A tryptophan in a target loop stood out at this site, with a nanobody's framework and CDR3 both folded against it. The target was a bacterial luciferase domain-containing protein, possibly just one domain of it. All structures and effects described here came from computation, and none was confirmed by experiment.

Target sequence: MDTPSVNRIAETVSAWPGIQTDRLPSNGTDFLLGRREIGHVHGNDSVDIPFPRRVRDELVAAGRAQPHHWLVQSGWVTIPLCTATDVERAIELLKLSYELAVN

Starting nanobody (VHH): QVQLQESGGGLVQAGGSLRLSCAASGYTVSSINMGWYRQAPGKEREFVAAILSNGDIDYADSVKGRFTISRDNAKNTVYLQMNSLKPEDTAVYYCAAIFLKSGDIVYWGQGTQVTVSS

Predicted structure:
Amino acid sequence: MDTPSVNRIAETVSAWPGIQTDRLPSNGTDFLLGRREIGHVHGNDSVDIPFPRRVRDELVAAGRAQPHHWLVQSGWVTIPLCTATDVERAIELLKLSYELAVN
Amino acid sequence: QVQLQESGGGLVQAGGSLRLSCAASGYTVSSINMGWYRQAPGKEREFVAAILSNGDIDYADSVKGRFTISRDNAKNTVYLQMNSLKPEDTAVYYCAAIFLKSGDIVYWGQGTQVTVSS
Repeated sequence: MDTPSVNRIAETVSAWPGIQTDRLPSNGTDFLLGRREIGHVHGNDSVDIPFPRRVRDELVAAGRAQPHHWLVQSGWVTIPLCTATDVERAIELLKLSYELAVN
Repeated sequence: QVQLQESGGGLVQAGGSLRLSCAASGYTVSSINMGWYRQAPGKEREFVAAILSNGDIDYADSVKGRFTISRDNAKNTVYLQMNSLKPEDTAVYYCAAIFLKSGDIVYWGQGTQVTVSS
């Protein structure tokens, strides 16, 4: 995905109350709420988001996210960033992770 | 930098048990995600079990109830207890250290052969 589209993810998420960002290798970005990780971006390529297993299962069954490539049975999901729709879905699912963390 | 040494593989009859060990150096096993993967001849490497840094434990459906992953932080070692072994479990088993934030970098052990005979 192009850099401006991916930068919009960080710009949107970093504006949410309490979010802190950390720089990761290869131009990645980590989003934190206190000590809890909300999700992270791998360069321009993908977003990984941790969920409770029941939420992960629902998202994968609905085709909204993929299982994490290595931790395939975990609560982690991956959203490949191939299109603008993928960027919007990544923001939507990061918001879901954020809402679960604040509640 | 992370070095993983597997042991405990071998030949066993169906229904038998083996315990695999993975001794880690360079990182503390409690601070990273650790997993077991296996590869049978002519097949892709597949997930078996993981113990995540937060303590969550996950299994492939094919091994649930038969295999148990555990961690001994004092010895910096991860184990895979394999019970009720089947010929379908025959594979090279690999220990893995999985670093999610570094672009999903995975460090692999050299593998240990598990052969389950009928």

That tryptophan was the target's Trp70, contacted by binder Tyr37, Val106 and Trp108. Numbering runs sequentially along each chain, with no antibody scheme. Each step made substitutions in the incumbent, the best binder so far, and was compared with it.

## Step 1: Tyr59Phe

Binder Tyr59, in CDR2, only grazed target Gln73. Binding-wise, the Tyr59Phe variant was predicted to be essentially unchanged, and the starting design remained the incumbent. Phenylalanine made the same faint contact, suggesting that the hydroxyl contributed little.

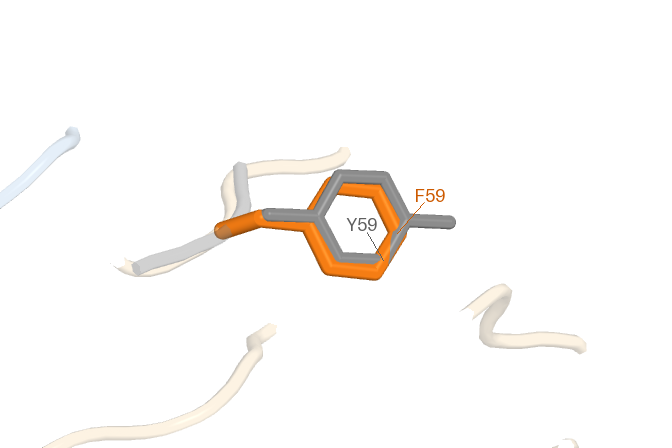
Tyr59Phe, with no target residue near enough to draw; close-ups show the old side chain in gray, the new in orange and target residues in blue. Each close-up shows one of several predicted models, with close polar atoms joined by dashes; the discussion ignores those that don't recur across predictions.

## Step 2: Leu52Ile

Binder Leu52, in CDR2, rested against target Leu71. According to the structural model, Leu52Ile decreased binding. Isoleucine kept that contact and added target Ser74, so the contacts did not explain the decline. Branching nearer the backbone may have fitted less comfortably.

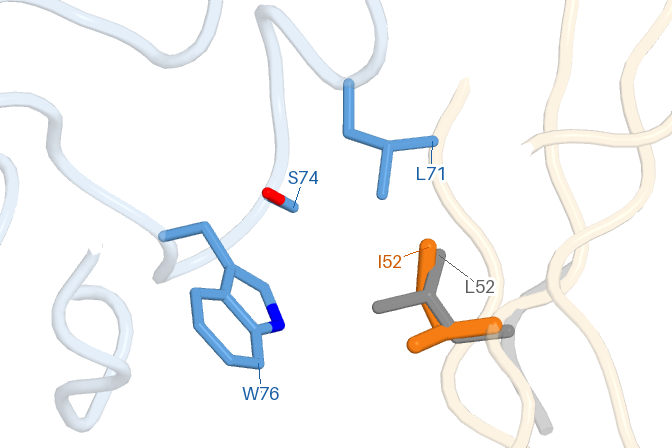
Leu52Ile beside target Leu71, Ser74 and Trp76.

## Step 3: Lys101Thr + Asp104Thr

In the binder's CDR3, Lys101 lay against target Leu24 and formed salt bridges with Asp30 and Glu37. Binder Asp104 hydrogen-bonded to target His68, close to the like-charged Asp48. Relative to the incumbent, Lys101Thr + Asp104Thr made the predicted interaction far weaker. No reliable binding arrangement emerged. Losing the salt bridges was a plausible cause, but the two substitutions could not be separated.

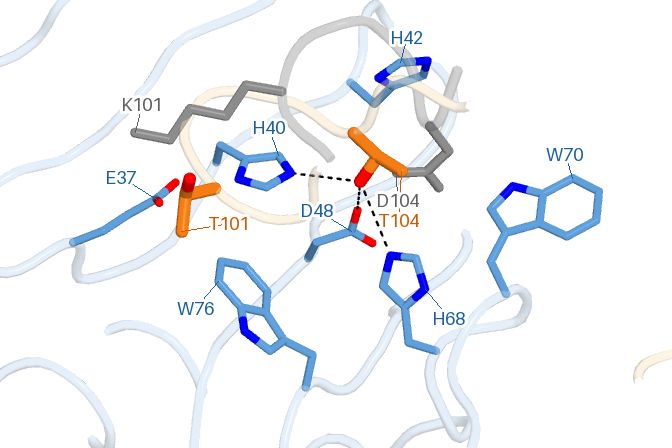
Lys101Thr + Asp104Thr, with target residues including Glu37, Asp48 and His68.

## Step 4: Asn33Phe

Binder Asn33, in CDR1, sat against target Leu71. The Asn33Phe variant lost much of its predicted affinity and could not be placed with confidence. Although a leucine neighbor might seem to invite a hydrophobic partner, the space was perhaps too tight for a ring.

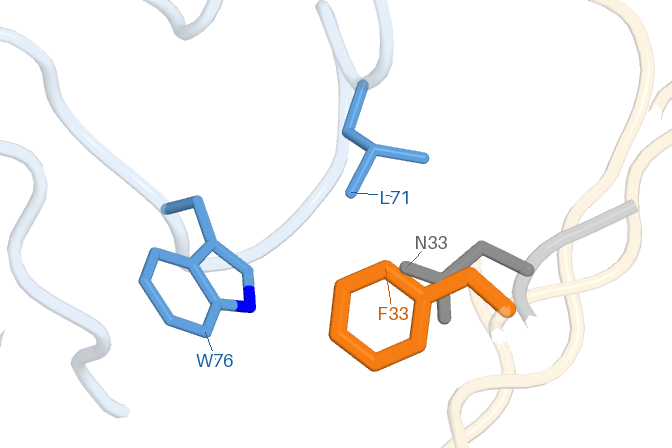
Asn33Phe near target Leu71 and Trp76.

## Step 5: Tyr59Val

Binder Tyr59 had only its glancing contact with target Gln73. Introducing Tyr59Val decreased the computed affinity. Valine grazed the same residue, leaving no explanation at the interface. Since phenylalanine was tolerated, the ring may have supported the nanobody's own structure.

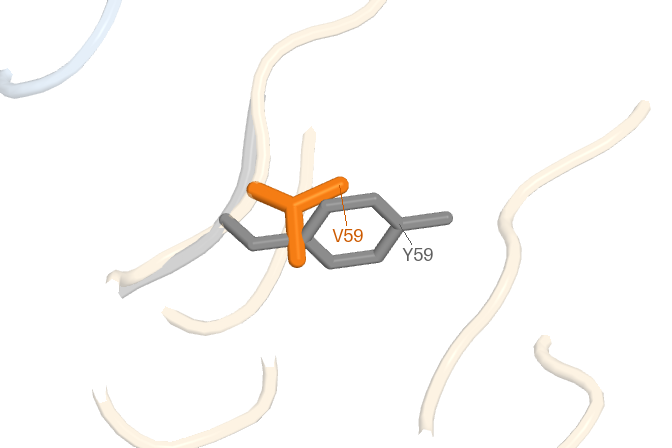
Tyr59Val, with no target residue within drawing range.

## Step 6: Asp58Gly

Binder Asp58, in CDR2, formed a salt bridge with target Arg53 and nestled against Gln73 and Ser74. Asp58Gly yielded a much looser binder in the prediction, with an uncertain position on the target. Glycine removes charge and packing together and frees the backbone, so this step could not show which mattered.

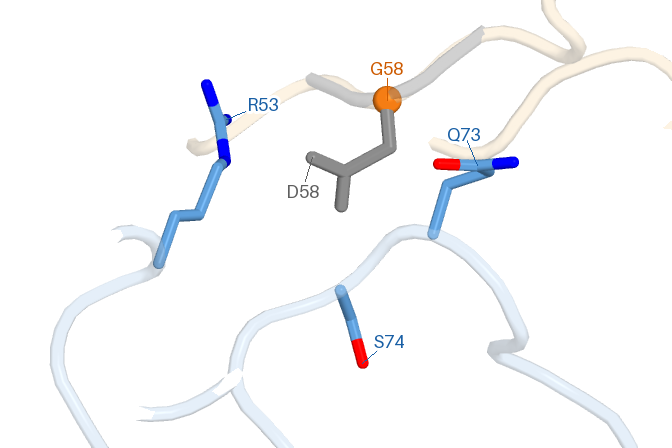
Asp58Gly overlaid on the incumbent's pose, with target Arg53, Gln73 and Ser74.

## Step 7: Leu100Phe

Binder Leu100, in CDR3, touched target His68, Leu71 and Trp76, and its backbone hydrogen-bonded to His42. In predicted binding, the Leu100Phe variant was severely impaired. The ring kept the packing and reached target His40, while binder Ile98 gained contact with Trp70 and Leu71, but the hydrogen bond disappeared. More contact was not better here, possibly because the rigid ring crowded the pocket.

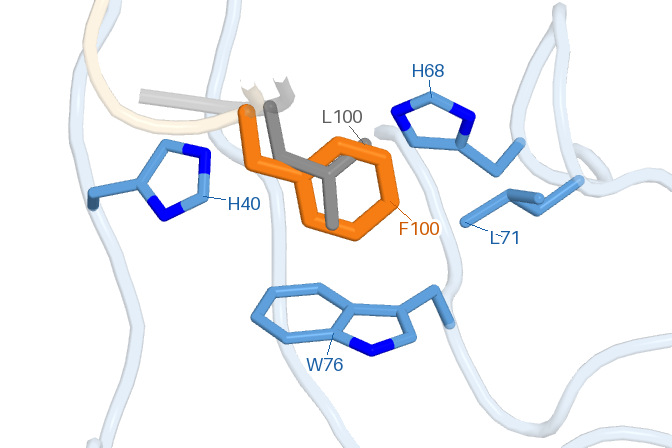
Leu100Phe among target His40, His68, Leu71 and Trp76.

## Step 8: Asn33Leu + Asp104Trp

Binder Asn33 adjoined target Leu71, and binder Asp104 hydrogen-bonded to target His68. According to the model, Asn33Leu + Asp104Trp sharply decreased binding. The complex had no dependable geometry. Both substitutions replaced small polar groups with larger hydrophobic ones, and either could have been responsible.

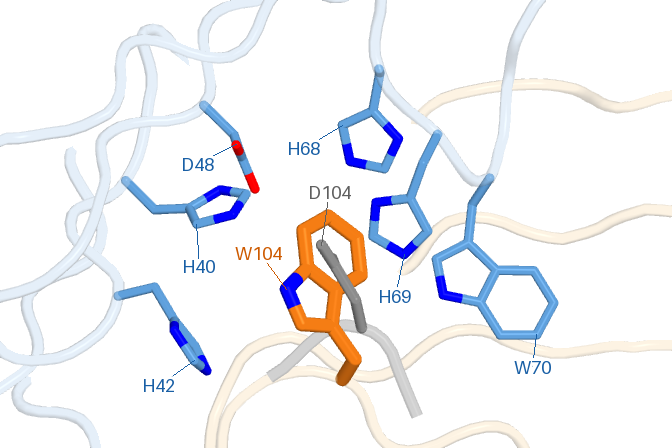
Asp104Trp, with target residues including Asp48, His68 and Trp70.

## Step 9: Tyr59Phe + Leu100Gln

Binder Tyr59 skimmed target Gln73, while binder Leu100 contacted target His42, His68, Leu71 and Trp76. Relative to the incumbent, Tyr59Phe + Leu100Gln made the predicted interaction stronger, and this variant became the incumbent.

Phe59 still skimmed Gln73. Gln100 lay against His40, His68 and Trp76, without the backbone bond to His42. Binder Ile98 gained contact with Trp70, and binder Leu52 eased away from Leu71. Because Tyr59Phe alone had been neutral, Leu100Gln probably supplied the gain. A flexible, polar side chain may have suited the histidine-lined pocket. The His42 bond had also vanished with phenylalanine, so its loss alone was unlikely to explain step 7.

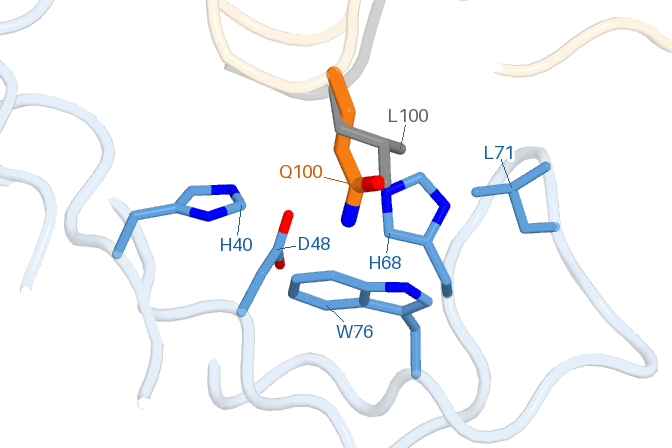
Leu100Gln among target His40, Asp48, His68, Leu71 and Trp76.

## Step 10: Asp56Gly + Asp104Glu

Binder Asp56, in CDR2, just brushed target Arg53, and binder Asp104 bonded to target His68. The Asp56Gly + Asp104Glu variant suffered a large loss of predicted affinity. Its placement was unresolved, and this step alone could not assign the loss to either substitution.

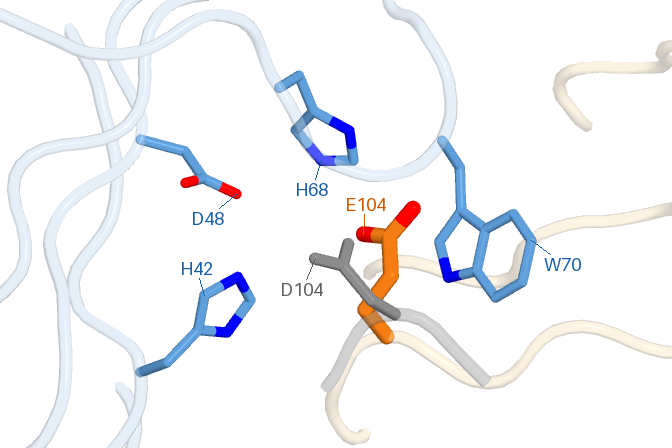
Asp104Glu overlaid on the incumbent's pose, with target His42, Asp48, His68 and Trp70.

## Step 11: Asp104Glu

Binder Asp104 held its hydrogen bond to target His68 near the acidic Asp48. Introducing Asp104Glu alone greatly decreased the computed affinity. Glutamate kept the bond, stayed near Asp48 and added contact with Trp70, so the contacts offered no clear cause. Its extra methylene may have strained a close fit. This substitution could by itself have accounted for step 10.

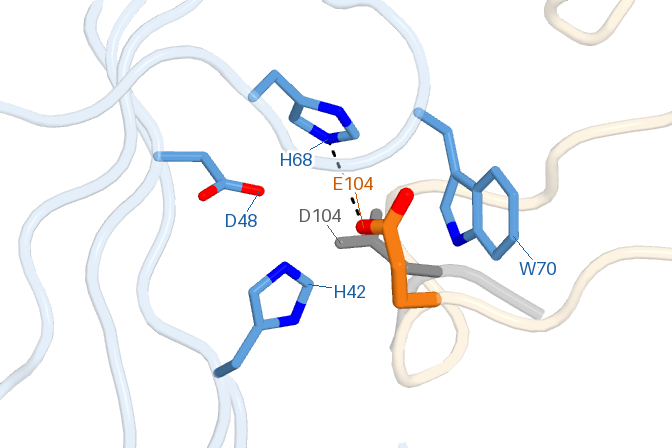
Asp104Glu beside target His42, Asp48, His68 and Trp70.

## Step 12: Asp58Ser + Phe59Leu

Binder Asp58 engaged target Arg53, Gln73 and Ser74, while binder Phe59 made only marginal contact with Gln73. Asp58Ser + Phe59Leu yielded a far looser binder in the model, with no trustworthy pose. Shortening residue 58 and removing the ring at 59 had each been costly before, so both may have contributed.

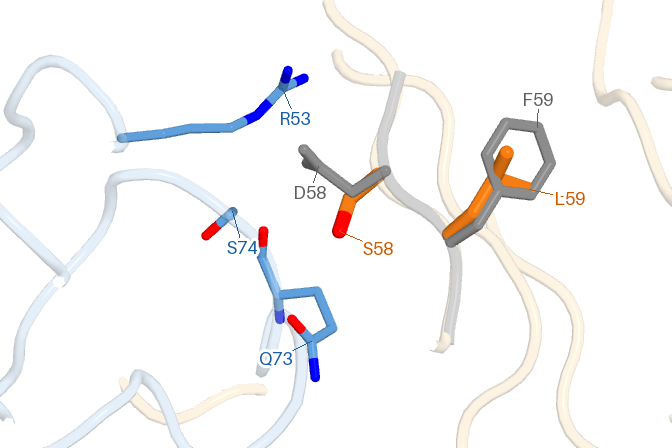
Asp58Ser + Phe59Leu overlaid on the incumbent's pose, with target Arg53, Gln73 and Ser74.

## Step 13: Lys101Leu + Ser102Tyr

Binder Lys101 paired with target Asp30 and Glu37, and binder Ser102 lightly touched target Pro25. Binding-wise, the Lys101Leu + Ser102Tyr variant was predicted to be heavily impaired. The model could not settle its position. Leucine cannot form salt bridges, a likely cost, although the bulky tyrosine could also have interfered.

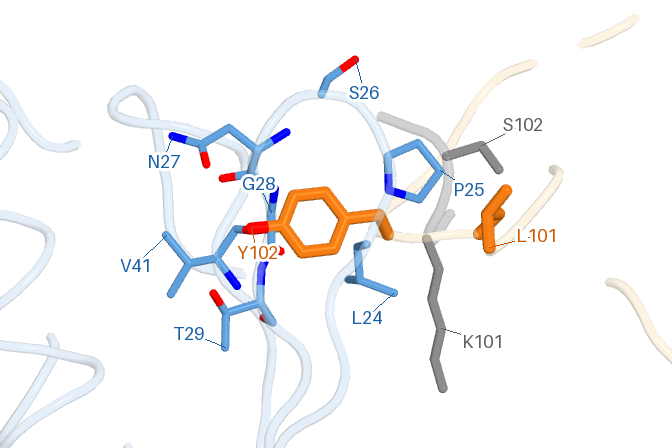
Lys101Leu + Ser102Tyr overlaid on the incumbent's pose, with target residues including Leu24 and Pro25.

## Step 14: Ile98Met

Binder Ile98, in CDR3, leaned on target Trp70. According to the model, Ile98Met strongly decreased binding and left the docking uncertain. Methionine is hydrophobic too, but its longer, unbranched chain may have made a poorer support for the indole ring.

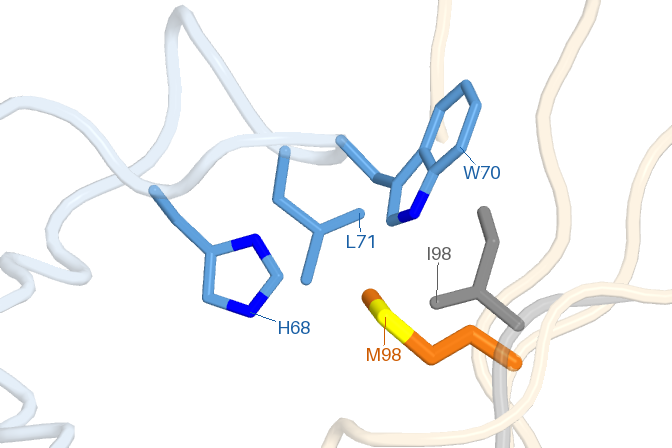
Ile98Met overlaid on the incumbent's pose, with target His68, Trp70 and Leu71.

## Step 15: Asp56Thr + Val106Leu

Binder Asp56 lay at the edge of target Arg53, and binder Val106 pressed against target Trp70. Relative to the incumbent, Asp56Thr + Val106Leu made the predicted interaction much weaker. No convincing complex formed. Leucine may have crowded Trp70, but neither substitution was tested alone.

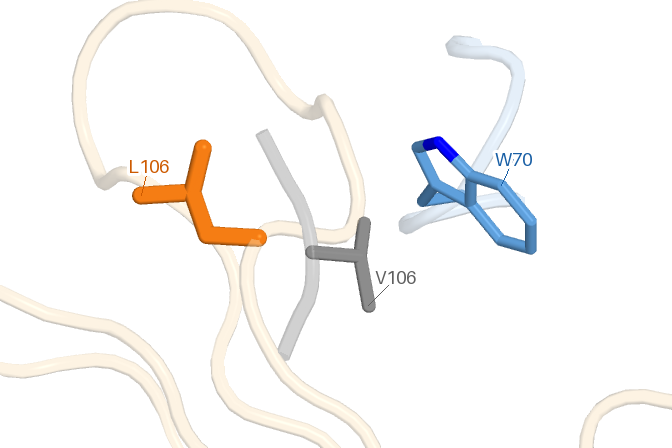
Val106Leu overlaid on the incumbent's pose, with target Trp70.

## Step 16: Leu52Met

Binder Leu52 now only grazed target Leu71, Ser74 and Trp76. The Leu52Met variant lost a great deal of predicted affinity. Methionine restored packing against Leu71, so the contacts did not account for the result. With isoleucine also unfavorable, leucine's particular shape seemed to matter.

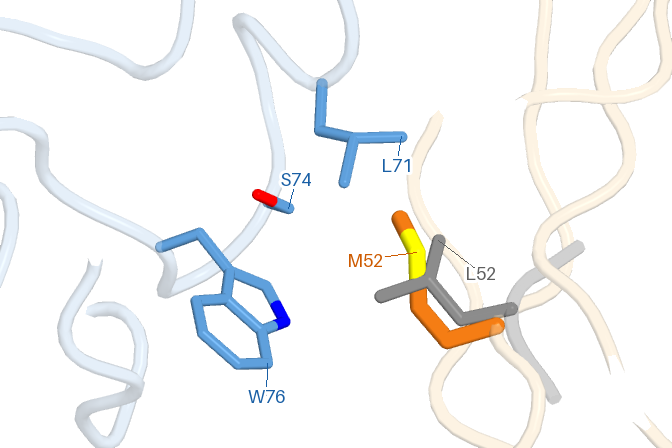
Leu52Met beside target Leu71, Ser74 and Trp76.

## Step 17: Asp58Asn

Binder Asp58 still had its salt bridge to target Arg53 and its packing against Gln73 and Ser74. Introducing Asp58Asn increased the computed affinity, and the variant became the incumbent.

Asparagine gave up the salt bridge but kept the packing and hydrogen-bonded to the backbone of Gln73. Binder Leu52 also regained contact with Leu71. Alongside the glycine and serine variants, this suggested that size and fit mattered more than charge at position 58.

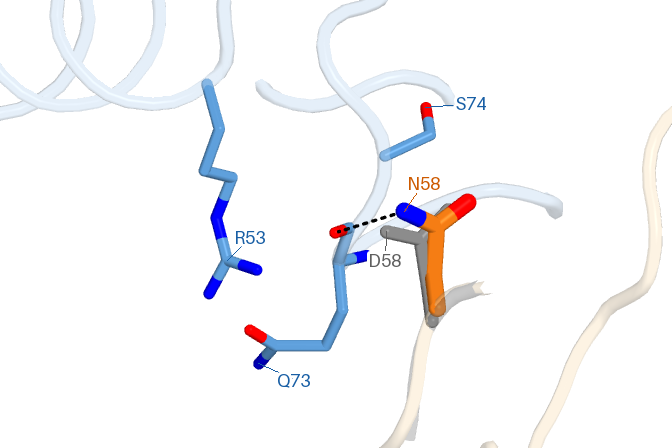
Asp58Asn beside target Arg53, Gln73 and Ser74.

## Step 18: Ile105Lys

Binder Ile105, in CDR3, had no persistent contact with the target. Ile105Lys yielded a tighter predicted binder and became the incumbent. Lysine made no lasting contact either, and the Leu52–Leu71 and Gln100–His68 packing dropped away, as did Asn58's hydrogen bond. The contacts therefore did not explain the gain. A charged residue may simply have suited an exposed position better.

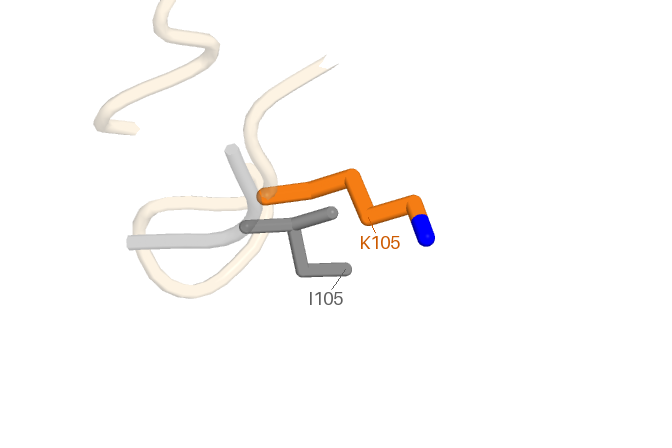
Ile105Lys, with no target residue close enough to appear.

## What the predictions favored

The best design carried Asp58Asn + Tyr59Phe + Leu100Gln + Ile105Lys. It was predicted to bind far better than the start, with a confidently modelled interface.

Final sequence: QVQLQESGGGLVQAGGSLRLSCAASGYTVSSINMGWYRQAPGKEREFVAAILSNGDINFADSVKGRFTISRDNAKNTVYLQMNSLKPEDTAVYYCAAIFQKSGDKVYWGQGTQVTVSS

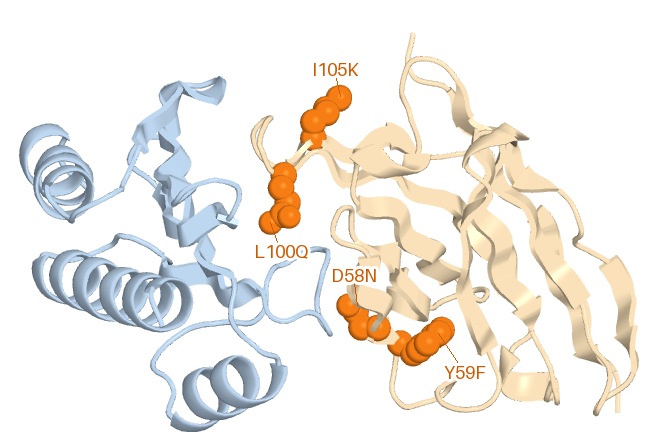
The final complex, with the target in pale blue, the binder in pale orange and side chains that differ from the start as orange spheres.

The predictions favored a close hydrophobic cradle for target Trp70, made of binder Tyr37, Ile98, Val106 and Trp108, with Tyr37 also hydrogen-bonding to its backbone. Along the same target loop, binder Asn33 met Leu71, Phe47 covered Val72 and Gln73, and Asn58 fitted against Gln73 and Ser74. The framework contacts were never varied.

In CDR3, the predictions favored polar glutamine at 100, beside target His40, Leu71 and Trp76, and a short aspartate at 104 for His68, despite nearby Asp48. Lys101 appeared to be the right partner for target Asp30 and Glu37, although it was only replaced in paired substitutions. At the margins, leucine at 52, an aromatic ring at 59 and lysine at 105 were preferred.

The substitutions to avoid, on these predictions, were rings at 33 or 100, a much smaller residue at 58, and even conservative changes at 52, 98 or 104. Matching size and polarity generally served this target better than adding hydrophobic contact.